How does a small protein grip a surface where oily side chains lie among charged groups and exposed backbone? This site on a bacterial adenylate kinase presents all three across its helices and loops, and a binder must cover the nonpolar parts without leaving buried polar groups unpartnered. The binder here is a nanobody, with residues numbered sequentially along each chain. Every structure and binding effect described is computed, not measured.

Target sequence: MTDAFPKRLKAFVLFGAPGSGKGTQGRVLGEIPGFFHCACGDVFRALDTNSELGKKFVEVSSTGQLIPDEMTVELWVAQVKKWIDSGVYSPDSDIILLDGIPRSLNQAKILDQYVDVIQVIHLSCPDREELVRRMKRRAVKENRLDDANEETINKRIATYEAETKPMLEFYSEDAIANIDALQTPVKTLSDILNKITKLDL

Starting nanobody, the first working design: EVQLVESGGGLVQPGGSLTLSCAASGFTIDDANLAWYRQAPGKKRELVAGIFLGALILYMDSVKGRFTISRDNAKNSVYLQMNSLRAEDTAVYYCATTRTVDGEQSLVWGQGTLVTVSS

What does G103->L do in the binder's CDR3 loop? It is predicted to diminish binding and is dropped. The glycine only grazes target L105 and N106, and the leucine variant cannot be placed reliably. The loop may need glycine's small size or flexibility.

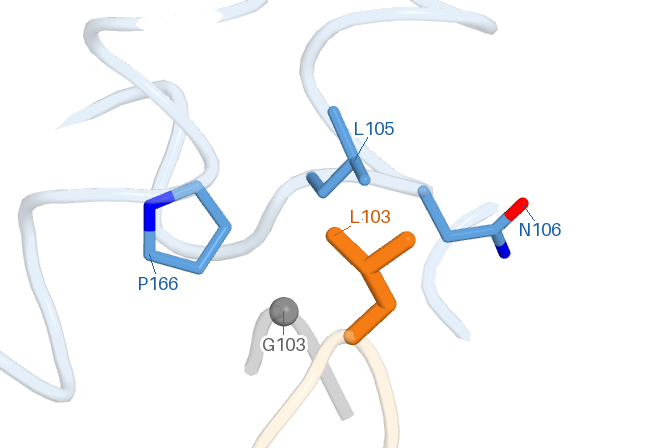
G103->L laid onto the earlier pose, with the old residue gray, the new one orange, and target L105, N106 and P166 blue. Here and below, any dashes link polar atoms that lie close in one sampled model; the description keeps to bonds found in a majority of the models.

Does moving a side-chain branch, with L53->I in CDR2, matter? Predicted binding is about the same, so leucine stays. Leucine rests against target F44 and F57, while isoleucine keeps F44 and trades F57 for C40 and R103. Binder Q105 also gains contact with target D69, but the exchanges appear to balance.

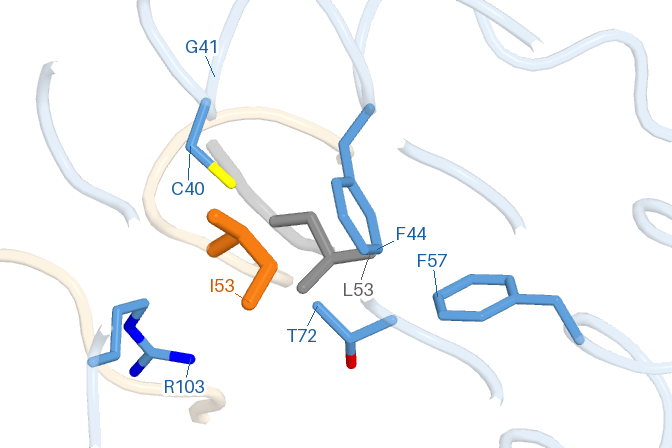
L53->I among target C40, F44, F57 and R103.

What comes of removing a methyl group with T100->S in CDR3? Predicted binding is stronger, and serine enters the working design. Threonine lies against target S104, whereas serine only brushes it and D69. The benefit may be indirect: binder L53 gains a backbone hydrogen bond to target R103, and binder Q105 settles against target L66.

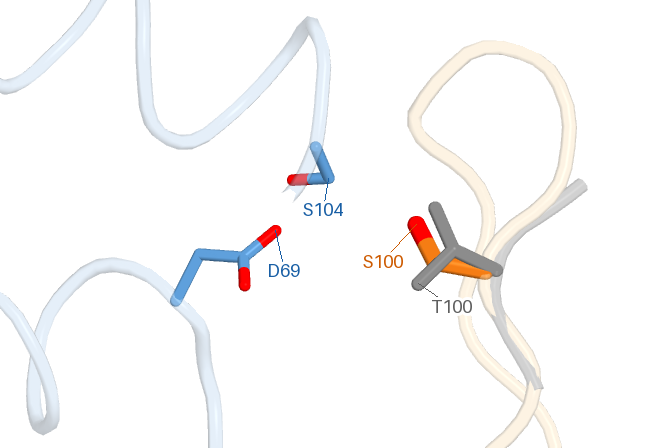
T100->S near target D69 and S104, with the old binder laid onto the new pose.

How do two aromatic changes in CDR3, G103->F and Q105->Y, fare together? They are predicted to diminish binding greatly, and neither is kept. Binder G103 skims target N106, while Q105 touches target L66 and P68 and hydrogen-bonds to the backbone of I67 and D69. The rings might crowd the loop or break those bonds, but no dependable pose shows which.

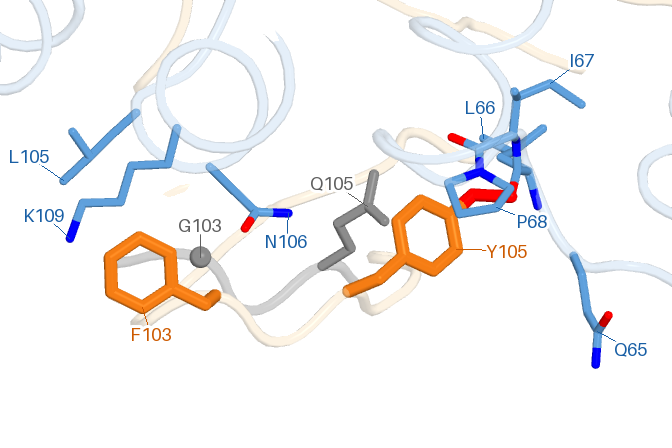
G103->F and Q105->Y with target L66, I67, P68, L105 and N106.

What if F27->D in CDR1 accompanies L58->W in CDR2? Predicted binding is far weaker, so the pair is discarded. Binder F27 makes glancing contact with target T159 and E163, and L58 leans on target F57. The variant's placement is uncertain; an acid near E163 and extra bulk beside F57 are both possible causes.

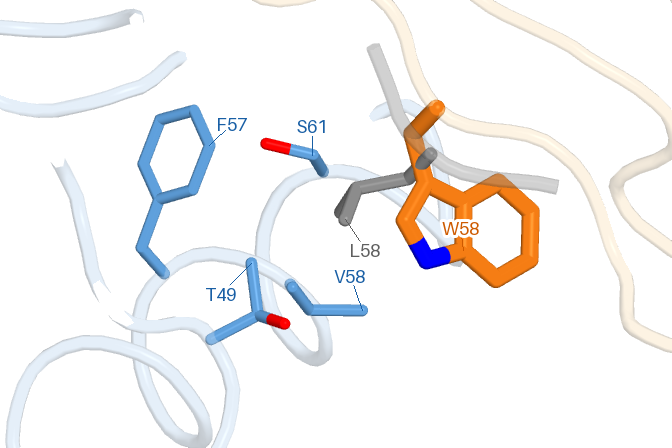
L58->W beside target T49, F57, V58 and S61.

Does restricting the CDR3 backbone with V101->P have an effect? It leaves predicted binding essentially unchanged, and valine remains. Neither residue makes lasting contact with the target, which may explain the tolerance.

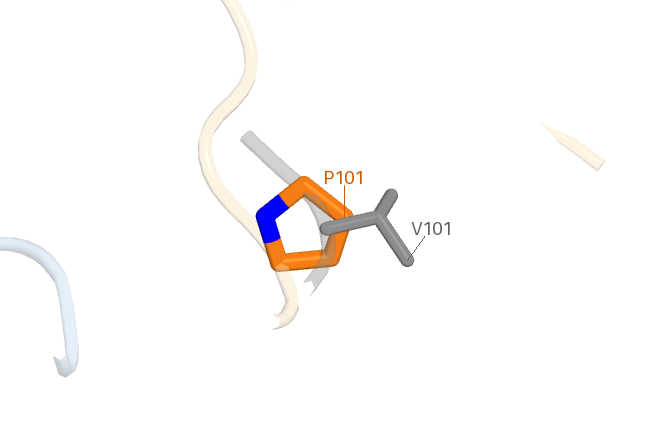
V101->P, with no target residue close enough to be drawn.

What follows from G54->E in CDR2 together with Q105->I in CDR3? The pair is predicted to diminish binding sharply and is set aside. Glutamate adds bulk and charge where glycine just reaches target R103, and isoleucine's side chain cannot replace glutamine's hydrogen bonds to the target backbone. Either could be responsible, and the variant has no trustworthy pose.

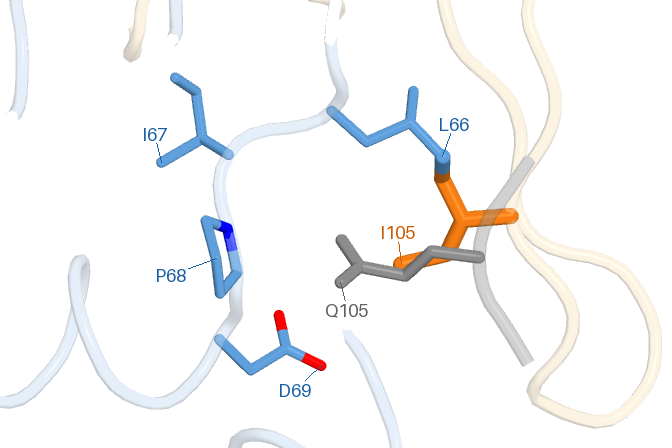
Q105->I alongside target L66, I67, P68 and D69.

How does the polar change L107->N in CDR3 turn out? Predicted binding is weaker, so the working design keeps leucine. Asparagine hydrogen-bonds to the backbone of target G64 but gives up leucine's packing against Q65 and L66, and binder T28 loses target T159. One new bond seems too little to repay the lost packing.

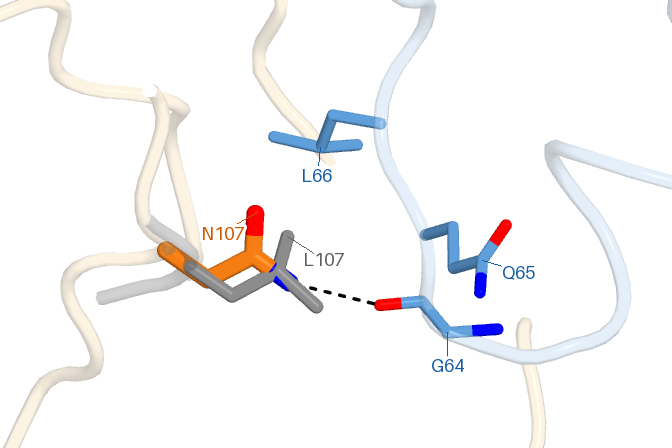
L107->N next to target G64, Q65 and L66.

What happens when L53->F puts a ring in CDR2? This change is predicted to boost binding greatly and is carried forward. Phenylalanine keeps leucine's contacts with target F44, F57, T72 and R103 and adds C40 and I67, probably filling this largely nonpolar pocket more fully. Elsewhere, binder G103 gains a backbone hydrogen bond with target L105 and binder W109 meets target G64, although binder F52 lets go of I67.

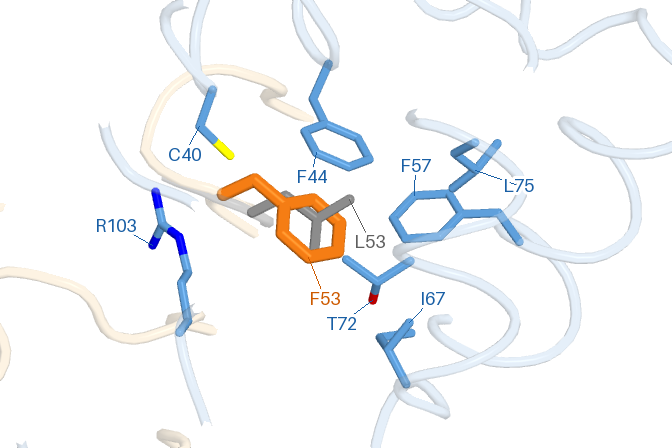
L53->F among target C40, F44, F57, I67, T72 and R103.

What is the effect of combining S100->T and L107->W in CDR3? Predicted binding is stronger, and both join the working design. Tryptophan retains contact with target Q65 and L66, covers G64 and hydrogen-bonds to its backbone. The restored threonine touches target S104 and bonds to the backbone of R103. Binder F53 loses its own bond to R103, and binder D30 its salt bridge with target R156. The trial cannot divide the credit between the changes.

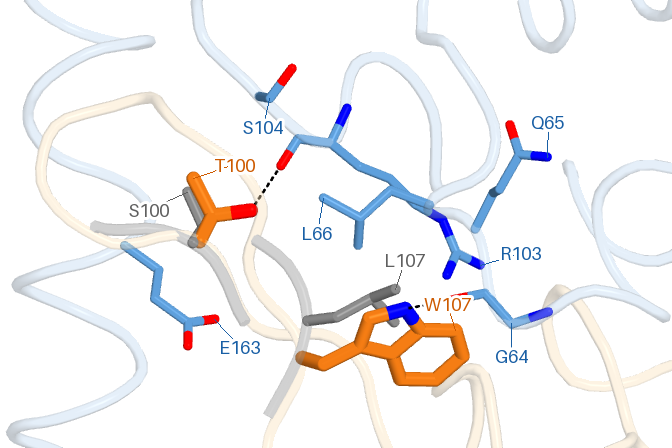
S100->T and L107->W with target G64, Q65, L66, R103 and S104.

Does adding a charge with T28->E in CDR1 make a difference? Predicted binding hardly moves, and threonine is retained. Both residues contact target P18 and R156, and glutamate adds a salt bridge to the arginine. Binder T100 loses its hydrogen bond to target R103, however, which may cancel the gain.

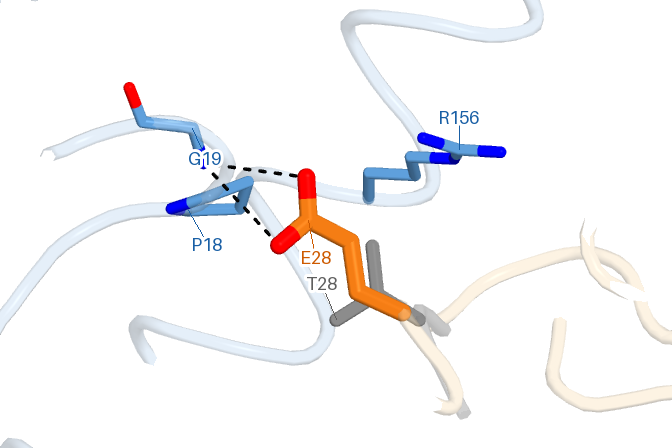
T28->E near target P18, G19 and R156.

Where do F53->L in CDR2 and R99->E in CDR3 lead? They give much weaker predicted binding, and both are rejected. Leucine no longer reaches target C40, and glutamate forfeits arginine's salt bridge with target E163. The whole binder shifts, and its framework L47 loses a backbone hydrogen bond with target S62. The earlier gain from L53->F suggests that removing the ring contributes, but the share due to charge reversal is unknown.

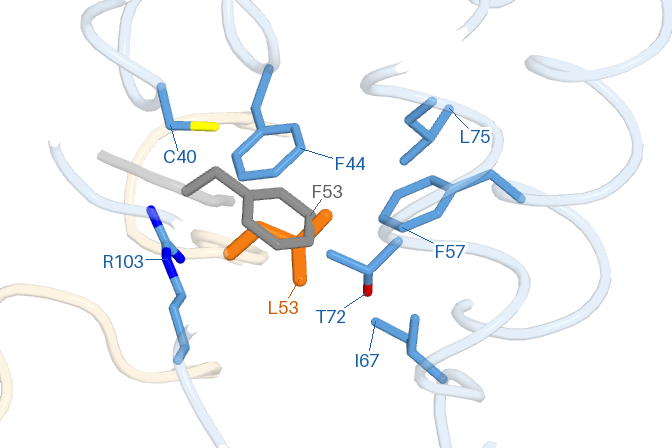
F53->L surrounded by target C40, F44, F57, T72 and R103.

How does the design respond to S106->Y in CDR3? Tyrosine is predicted to diminish binding and is not adopted. Like serine, it only grazes target L66. Meanwhile binder L47 loses contact with target S61, and binder T100 its bond to target R103, so the ring may disturb the fit elsewhere.

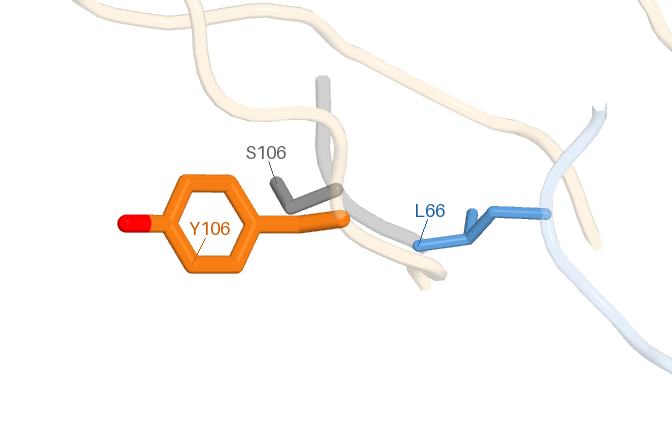
S106->Y beside target L66.

What about a flexible chain in CDR2, with F53->M? Predicted binding stays about level, and phenylalanine remains. Methionine keeps target C40, F44 and R103 but loses F57 and T72. The contacts do not explain why this costs so little, though a long, pliable side chain may fill the pocket comparably.

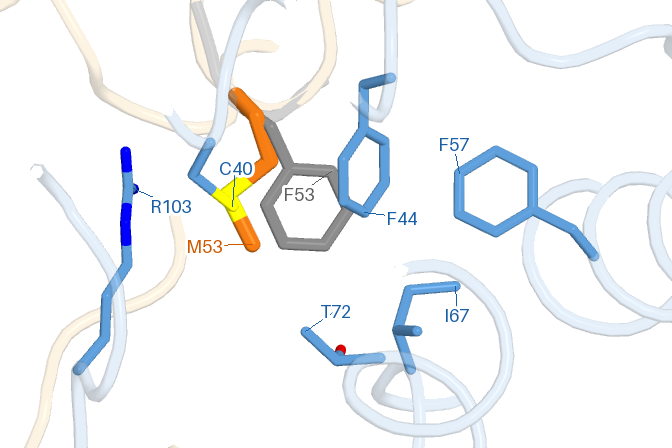
F53->M among target C40, F44, F57, T72 and R103.

What does G103->F in CDR3 do alone? Predicted binding is far weaker, so glycine stays. Glycine lightly touches target S104, L105, N106 and P166, while the ring presses on L105. Binder T28 gains a backbone hydrogen bond to target E163, but binder G26, F53 and L58 lose contacts with target T159, C40 and V58, respectively. Bulk here probably disturbs the wider interface.

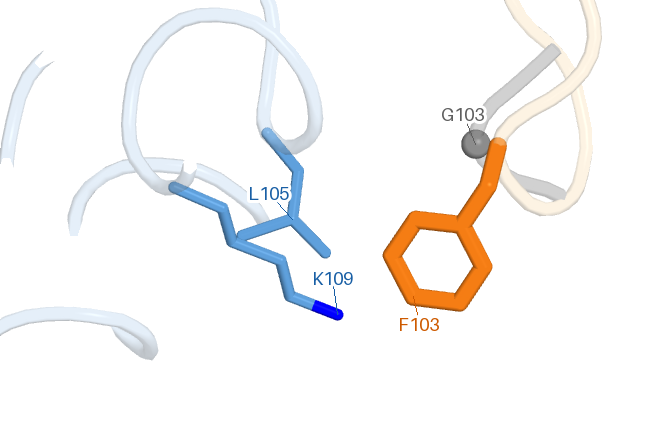
G103->F near target L105 and K109, with the old binder laid onto the new pose.

The best design overall carries L53->F and L107->W, with position 100 back at threonine. Its predicted binding is far stronger than the starting nanobody's, and its interface is modelled with confidence.

Final sequence: EVQLVESGGGLVQPGGSLTLSCAASGFTIDDANLAWYRQAPGKKRELVAGIFFGALILYMDSVKGRFTISRDNAKNSVYLQMNSLRAEDTAVYYCATTRTVDGEQSWVWGQGTLVTVSS

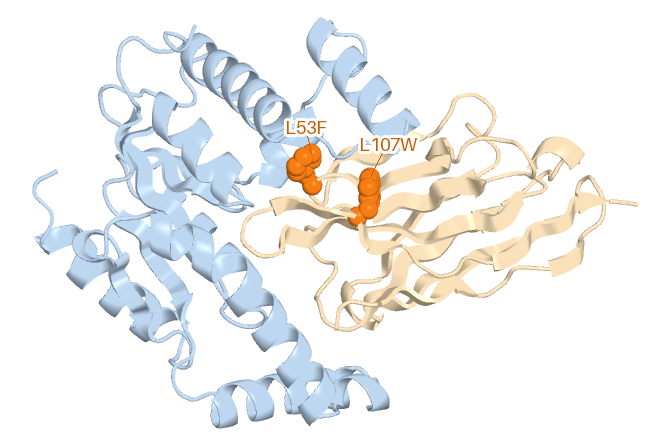
The final complex, with the target pale blue, the binder pale orange and the side chains from L53->F and L107->W as orange spheres.

For this target, the predictions favor a nonpolar CDR2, with binder F52, F53, L56 and L58 gathered around target F44 and F57. Position 53 does best with phenylalanine or methionine. At binder position 107, they favor a large side chain covering target Q65 and L66, and tryptophan can also bond to the backbone of G64. Polar contacts complete the modelled interface: binder R99 pairs with target E163, Q105 with target I67 and D69, and T100 with target R103. Binder position 100 accepts a small hydroxyl-bearing side chain.

The predictions argue against bulk at binder positions 103 and 106, and against trading packing for a lone hydrogen bond at 107. Replacing binder F27, G54, L58, R99 or Q105 calls for caution, although the evidence there comes only from paired changes.